Mutating a minibinder against a bacterial RNA 2',3'-cyclic phosphodiesterase

A tryptophan stands out in this site on the RNA 2',3'-cyclic phosphodiesterase of Pseudomonas aeruginosa. It sits on a target strand, where a strand, a loop and a helix of the 66-residue minibinder all reach it. All structures and binding outcomes here are computed predictions, and none comes from an experiment.

Target sequence: MPGRQVATANLHLTLAFLGQVPSARLEALLDMAAAIEAAPFDLYLDRLLRWRNGILLLAPSQPPGALLRLRRALRSGLAELELPVETRPFSAHLTLARDAAPLEDAPPPPTFVWQVDHFSLFCSQNDAAGVRYRTLGRWALCGEDSNERFAP

Starting binder: MSYEDAFEHPSDKSPLPLPLPTDVARKISLFYEYLKLHEESKTKDGIYYTFEEDENGNYYIAAHRR

Co-folded model of the target and the binder:
């Protein structure tokens, strides 16, 4: 069995992880995200990989430039807000399973086409029932394929 | 739907995900099921599996006798 499957409803690509965001900074974060001018793009997931930590994943062999520009705009906005910014290089991927055994003679994936037209922000909240996630914002990617626009 | 399962690092981070359309998510999950069957078939005789696409672009798993 190739590990512990991510549920279908939870499949995603993470653009960034934020640390704890003080409630006083939340409005500024949402305003920054809403001001990002980023074009929609097609993401082609065509590589099946397994990382040494047991993550089984799909990845693009050629990440689209619009994805990388969106990631960069988010990093810049987070840094301007003095929020924590991930220092490791961005590795675009979609996790299929955790605790996966090594792949031997794995069949190649087809190319999955994902038309990306929005991004979201979630937060975690602890309560008596455990950790919960709620959507704080969702933003359409309706910008132009141009670098004439700047993130706020 | 619970995003906690998708972000199973014990962490108080707030993730910024790209949401995956339901149809693409189902195709990818079916491919994972194919990978499980493919692995199981290595220790069983008589049957192997292929991951197929029909004329409408829908994926399915086909079983074959050797």
């Amino acid at each position: 069995m190739p590990g512990r499957q991510v549920a279908t409803a939870n499949l995603h690509l993470t653009l960034a992880f934020l640390g704890q965001v003080p409630s006083a900074r939340l409005e500024a974060l949402l305003d920054m995200a809403a001001a990002i001018e980023a074009a929609p793009f097609d993401l082609y997931l065509d590589r099946l990989l397994r990382w040494r930590n047991g993550i089984l994943l799909l990845a693009p062999s050629q990440p689209p430039g619009a994805l990388l520009r969106l990631r960069r705009a988010l990093r810049s906005g987070l840094a301007e807000l003095e929020l924590p910014v991930e220092t490791r290089p961005f590795s675009a991927h979609l996790t299929l399973a955790r605790d996966a055994a090594p792949l031997e003679d794995a069949p190649p994936p087809p190319t999955f086409v994902w038309q990306v037209d929005h991004f979201s922000l979630f937060c975690s909240q602890n309560d008596a029932a455990g950790v919960r996630y709620r959507t704080l914002g969702r933003w359409a990617l309706c910008g132009e394929d141009s670098n004439e626009r700047f993130a706020p | 739907m619970s995003y906690e399962d998708a972000f199973e690092h014990p962490s108080d981070k707030s993730p910024l995900p790209l949401p995956l359309p339901t149809d693409v998510a189902r195709k990818i999950s079916l491919f994972y099921e194919y990978l499980k069957l493919h692995e199981e078939s290595k220790t069983k005789d008589g049957i192997y599996y292929t991951f197929e696409e029909d004329e409408n672009g829908n994926y399915y798993i086909a079983a074959h006798r050797r």

The binder's first strand pairs with the target's backbone, while its second helix lies across a largely hydrophobic surface. Each variant is built on the current lead, initially the starting binder, and compared with it. Mutations are always in the binder, and target residues are identified as such.

1. E4R/L20S. E4, in the first helix, has no lasting target contact, while loop residue L20 rests against target L11, L94 and W114. Summary for E4R/L20S: a neutral change in predicted binding, so the lead stays. R4 reaches target H12 and F122 and forms a backbone hydrogen bond with target L13, while S20 loses the leucine's contacts. The binder repositions, bringing its V24 against target W114 but giving up some strand pairing. Gains and losses may cancel.

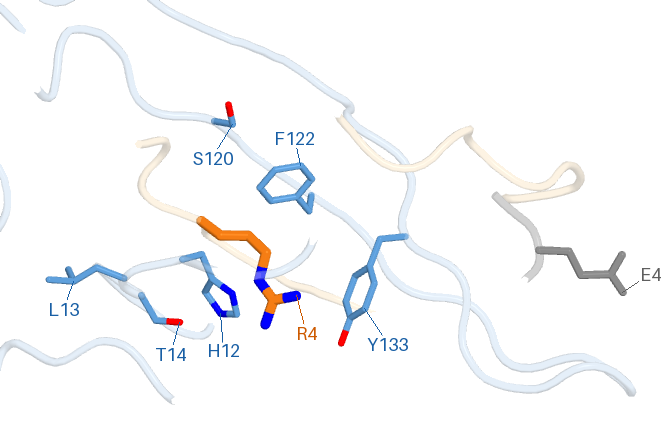
E4R near target H12, L13 and F122, with the old binder overlaid on the new pose; the old side chain is gray, the new one orange and target residues blue. Dashes in these pictures mark polar contacts in a single prediction; a bond that most other predictions lack is treated as absent in the text.

2. F31Q. F31, on the second helix, nestles among target L48, P109, P110 and F112. The thing to know about F31Q is that it weakens the predicted interaction, and it is dropped. Glutamine keeps only target F112, and new contacts from binder residues 4, 6 and 10 do not make up the difference. A polar amide is probably a poor substitute for a flat, nonpolar ring against leucine and proline.

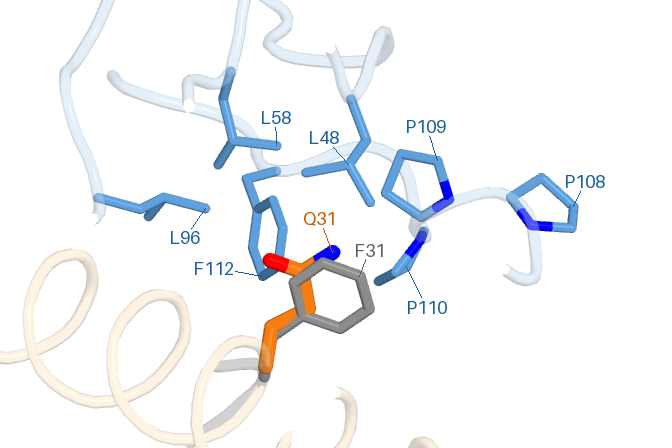
F31Q with target L48, P109, P110 and F112.

3. P19V. P19, in the loop just after the first strand, touches target H118 and hydrogen-bonds through its backbone to target W114. For P19V, computed binding shows a gain over the current lead, and this variant takes its place. Valine gives up both interactions and leans on target F122 instead. That exchange alone does not obviously explain the gain. Removing the proline ring may let the end of the strand settle more comfortably.

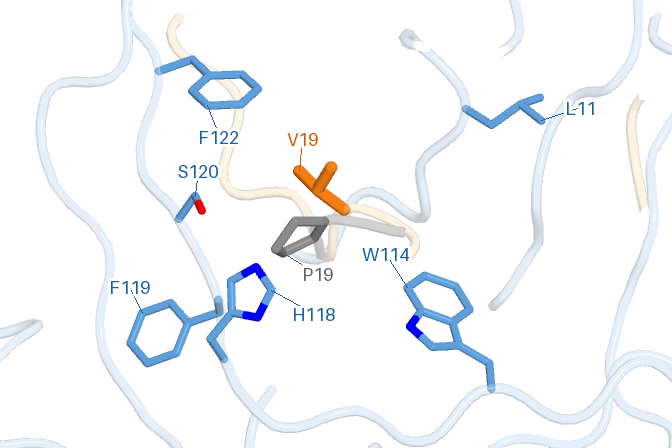
P19V with target W114, H118 and F122.

4. H9F/H38N. Loop residue H9 touches target F17, and H38 on the second helix touches target P107. Together, H9F/H38N has a neutral influence on modelled binding and is not kept. F9 spreads across target H12, F17, F122 and Y133, whereas N38 only grazes target P107. The binder's D12 also gains a backbone hydrogen bond to target Q20. The larger aromatic contact could be offset by the loss at 38, but the pair cannot be separated.

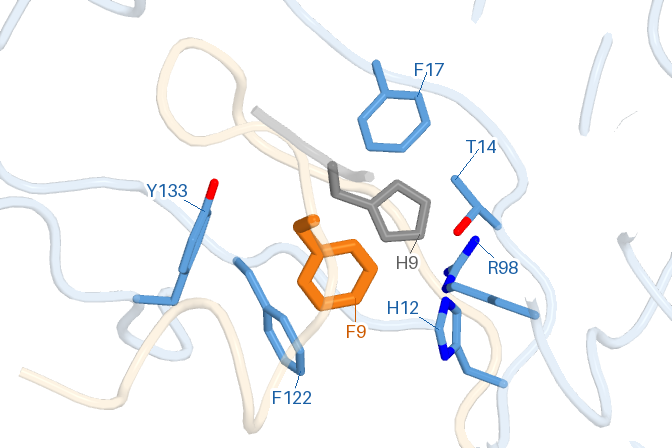
H9F with target H12, F17, F122 and Y133.

5. E4V/P10E. In the current lead, E4 brushes target N10, A129, V131 and R132, and loop residue P10 has no persistent contact. This variant's affinity is estimated to be close to the lead's, so neither mutation carries forward. V4 stays clear of the target, and E10 lies against target F17. Little seems to be at stake in either change.

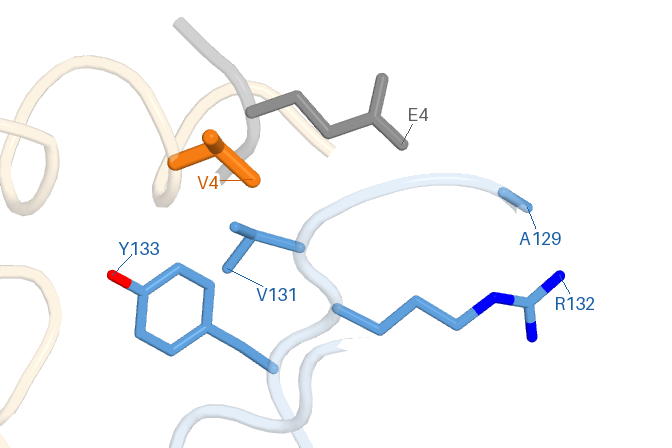
E4V near target A129, V131, R132 and Y133.

6. Y59I. Y59, on the third strand, lies against target P110 and F112. Summary for Y59I: a predicted setback, and tyrosine stays. Isoleucine holds on to neither partner. It is hydrophobic and well suited to a strand, but probably lacks the reach and broad face that let the ring cover this patch.

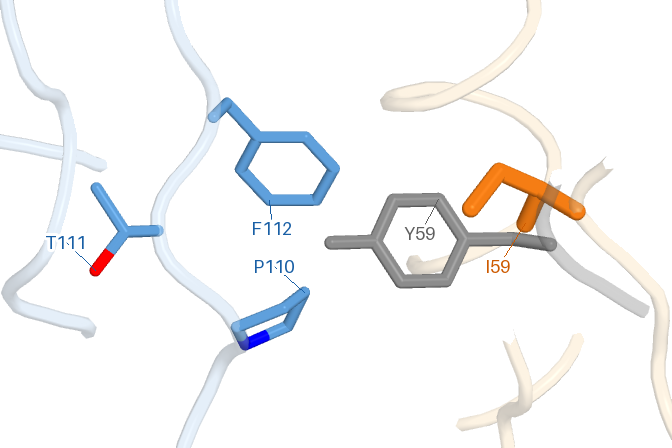
Y59I with target P110, T111 and F112.

7. L35V. L35, on the second helix, contacts target M1, L48 and P107. The thing to know about L35V is that it leaves the predicted interaction about where it was, so the lead is unchanged. The shorter valine only skims those residues and target L103. Nearby, binder Y32 loses target M1 but hydrogen-bonds to the backbone of target P2, which binder K36 now touches too. The target's N-terminus may adjust enough to compensate.

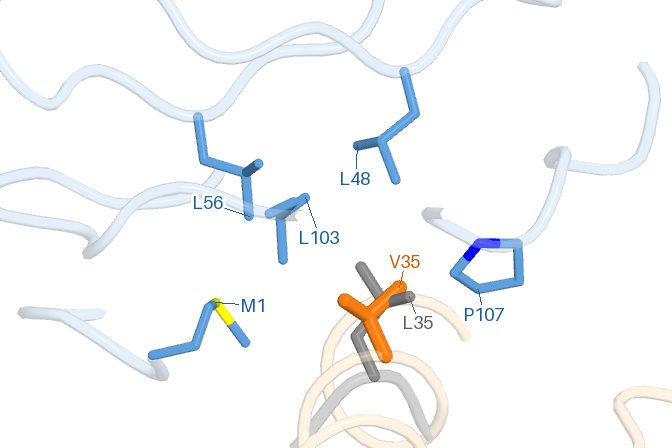
L35V with target M1, L48, L103 and P107.

8. P15G/P17D. Both prolines are in the first strand. P15 touches target F17, F122 and Y133 and pairs with the backbone of target F122; P17 touches target H12, S120 and F122 and pairs with the backbone of target S120. For P15G/P17D, computed binding shows a gain over the current lead, and both mutations join P19V. G15 retains only its backbone bond. D17 keeps its backbone bond, still touches target H12 and F122, and adds a hydrogen bond to target T14. The binder shifts, extending backbone pairing from its K13 to target S124 and from its S14 to target G19. Proline restricts the backbone and lacks an amide hydrogen, so removing it plausibly helps the strand pair, though neither mutation can be credited alone.

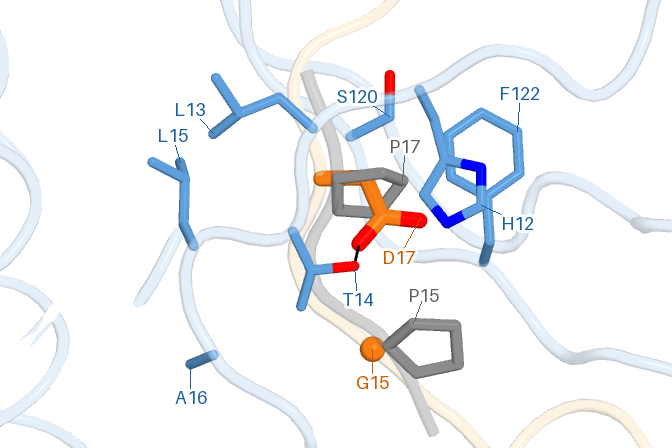
P15G/P17D with target H12, T14, S120 and F122.

9. M1F. The binder's N-terminal methionine makes only glancing contact with target R88. M1F has a neutral influence on modelled binding and is left behind. The phenylalanine finds no steady partner, and a larger hydrophobic group presumably offers little without a surface to bury against.

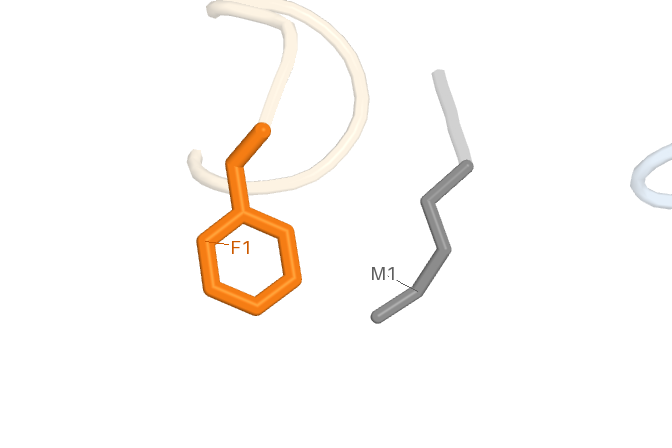
M1F, with the old binder overlaid on the new pose and no target residue close enough to draw.

10. E8D/I28M. E8, in the first helix, just brushes target V131, while I28 on the second helix sits among target L11, L58, L94 and F112. This variant's affinity is estimated to be near the current lead's, and it is not adopted. D8 forms a salt bridge with target R4 and a backbone hydrogen bond to target N126. M28 loses target L11 but keeps the rest, suggesting that a flexible hydrophobic chain can do much of the isoleucine's job.

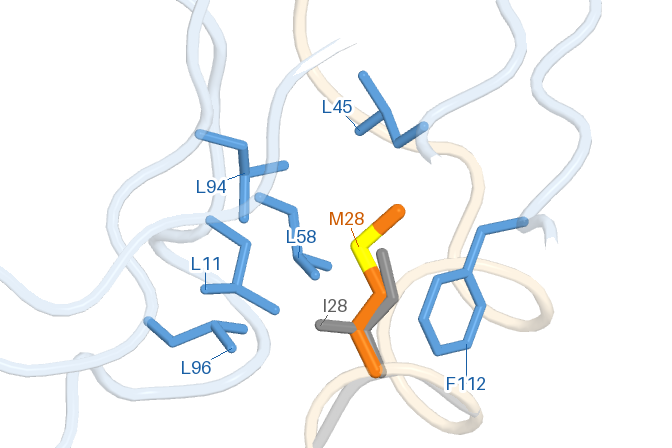
I28M with target L11, L58, L94 and F112.

11. P21L/I28F. Loop residue P21 rests on target W114, and I28 again starts among target L11, L58, L94 and F112. Summary for P21L/I28F: a neutral change by prediction, with the lead retained. L21 moves to target H12, S120 and F122, while F28 trades target L11 for target L45 and W114. The binder shifts and its strand pairing rearranges, with G15 replacing K13 opposite target S124. There seems to be room for a ring at 28, at least in this altered pose.

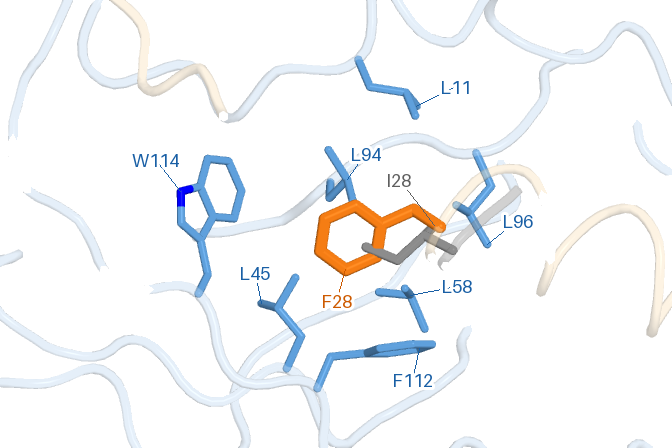
I28F with target L45, L58, L94, F112 and W114.

12. L18Y. The binder's L18, in the first strand, pairs with the backbone of target L13 and fills a pocket formed by target L13, L15, F41, W114, V116 and F119. The thing to know about L18Y is that it sharply weakens the predicted interaction, and it is discarded. The backbone bond survives, but the ring lies toward target W114, V116 and H118, hydrogen-bonding to target W114 and the backbone of target Q115. Binder L16 loses target L78, although binder L20 gains a backbone bond to target L11. Tyrosine is probably too bulky and polar to suit the pocket as leucine does.

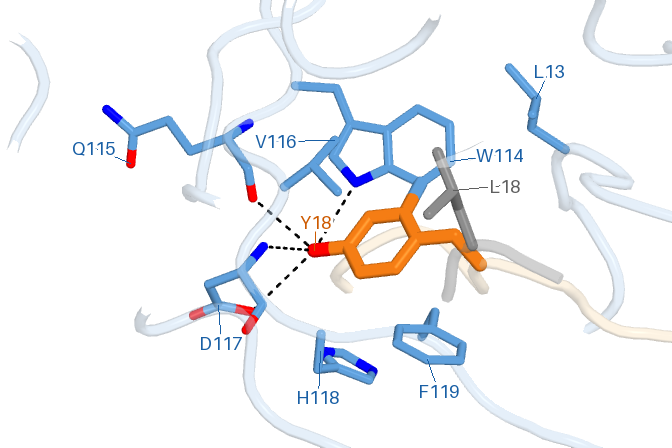
L18Y with target L13, W114, Q115, V116 and H118.

13. E4I. In the current lead, E4 makes slight contact with target T14. For E4I, computed binding shows parity with the lead, which stays. Isoleucine touches target L26 instead. This residue's partners vary from model to model, suggesting that the first helix has no firm seat on the target.

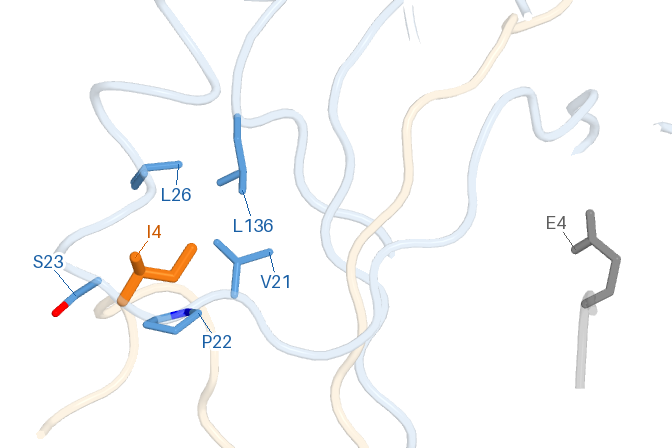
E4I near target V21, P22 and L26, with the old binder overlaid on the new pose.

14. E4D/A25S. E4 skims target T14, and A25 on the second helix skims target T8 and L11. E4D/A25S has a neutral influence on modelled binding and is not carried forward. D4 lightly touches target R98, and S25 keeps the alanine's faint contacts. Binder F7 gains a backbone hydrogen bond to target Y133, and binder L20 reaches target H12. Both mutations are small changes at marginal contacts, which likely explains the result.

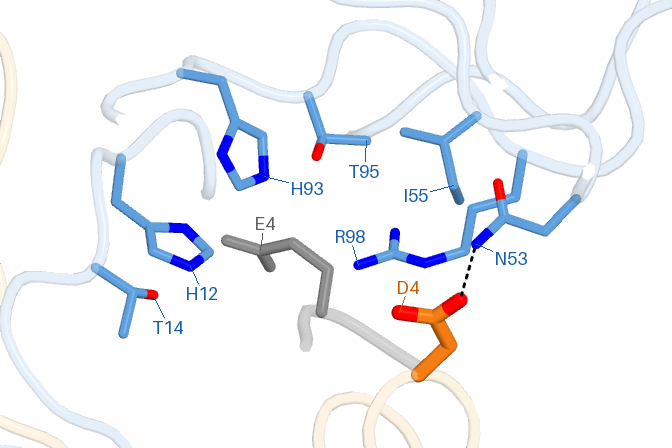
E4D near target H12, T14 and R98.

15. H9S/D12E. Both positions are in the loop before the first strand, where H9 now grazes target N126 and D12 touches target C123. This variant's affinity is estimated to be similar to the current lead's, so it is set aside. S9 makes a backbone hydrogen bond to target N126, and E12 keeps target C123 while adding a salt bridge to target R134. Polar bonds at an interface edge compete with water, which may be why these add so little.

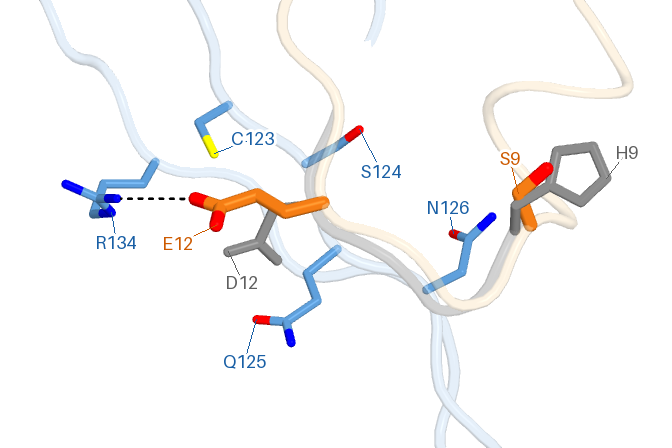
H9S/D12E with target C123, N126 and R134.

16. F51N. F51, on the second strand, contacts target P110. Summary for F51N: a large predicted setback, and phenylalanine stays. Asparagine makes no lasting contact, binder Y59 loses target F112, and the hydrogen bond from binder D17 to target T14 disappears. F51 probably does more than its modest contact suggests, perhaps holding Y59 in place and supporting the binder's own fold.

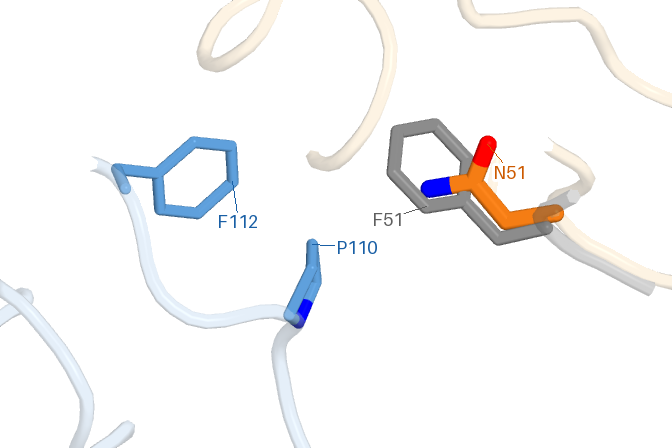
F51N with target P110 and F112.

17. D12H. Loop residue D12 sits against target C123. The thing to know about D12H is that it leaves the predicted interaction essentially alone, and the lead stands. Histidine keeps target C123 and also reaches target Q125. With aspartate, glutamate and histidine all tolerated, a particular charge does not appear necessary here.

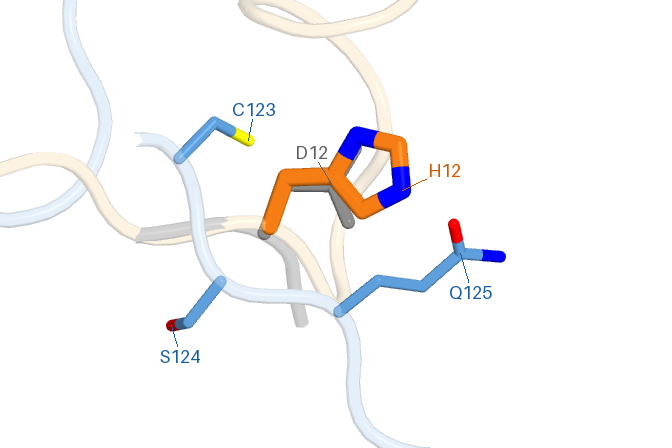
D12H with target C123, S124 and Q125.

18. L18Y/Y59V. The binder's L18 occupies the pocket between target L15, F41 and W114, and Y59 covers target P110 and F112. For L18Y/Y59V, computed binding shows a large loss relative to the current lead, and both are dropped. This time Y18 keeps the leucine's partners and extends to target L67, L70 and H118, yet binder L16 again loses target L78. V59, like isoleucine earlier, loses its hold on the target. Either mutation could contribute. Tyrosine at 18 fares badly in both placements, so the longer reach may reflect crowding more than a good fit.

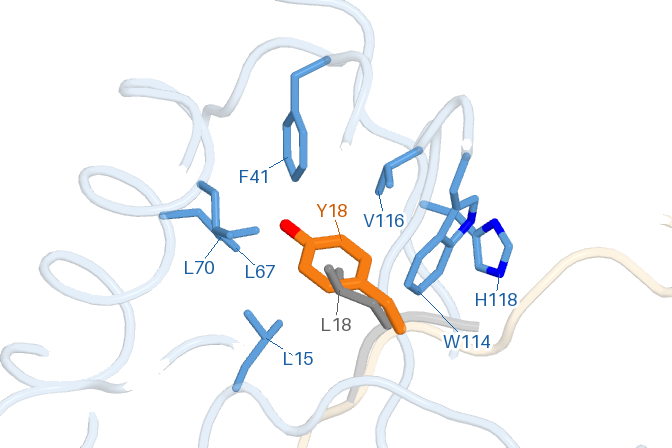
L18Y with target L15, F41, L67, L70 and W114.

19. L16Y/E39Q. L16, in the first strand, pairs with the backbone of target L15 and A16 and contacts target A16, L18, L74, L78, F119 and L121. E39, on the second helix, touches target M1. L16Y/E39Q has a neutral influence on modelled binding and is not kept. Y16 retains the pairing, gives up target L78, reaches target L29, M32, A33 and W139, and hydrogen-bonds to the backbone of target L29. Q39 adds target L103 and a hydrogen bond to the backbone of target E104. Binder H38 and K42 engage target D105, but binder D17 loses its bond to target T14. This pocket seems more accommodating of tyrosine than the one at 18, though the accompanying mutation could mask a cost.

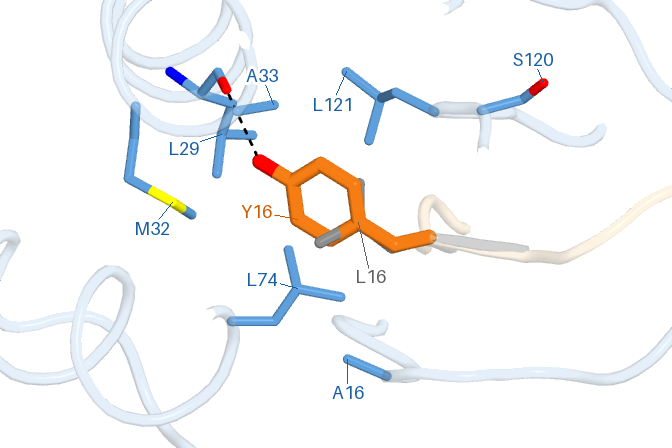
L16Y with target A16, L29, M32, A33 and L74.

The best design overall is the lead from variant 8, carrying P15G/P17D/P19V. It is predicted to bind far better than the starting binder, and its interface is modelled with confidence.

Final binder: MSYEDAFEHPSDKSGLDLVLPTDVARKISLFYEYLKLHEESKTKDGIYYTFEEDENGNYYIAAHRR

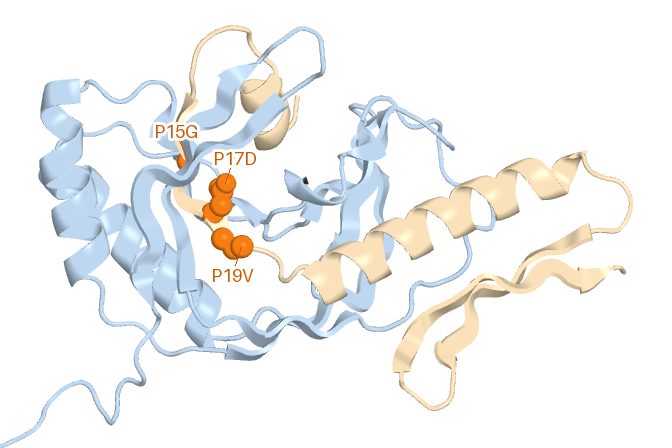
The whole final complex, with the target pale blue, the binder pale orange and side chains that differ from the start as orange spheres.

For this target, the predictions favor a binder strand that pairs with the backbone on both sides, along target L13 to G19 and S120 to S124. They prefer the glycine and aspartate combination at 15 and 17, and valine at 19, to the original prolines. Keep leucine at 18 for the pocket beside target W114, and avoid tyrosine there. Positions 16 and 28 also fill hydrophobic pockets but appear to accept larger side chains, judging from double mutants.

The predictions also favor aromatic rings at binder 31, 51 and 59, around target P110 and F112. Avoid polar amides at 31 and 51, and shorter branched side chains at 59. Valine is tolerated at 35, while the extra contacts tried in the first helix and its neighboring loops bring no clear predicted benefit.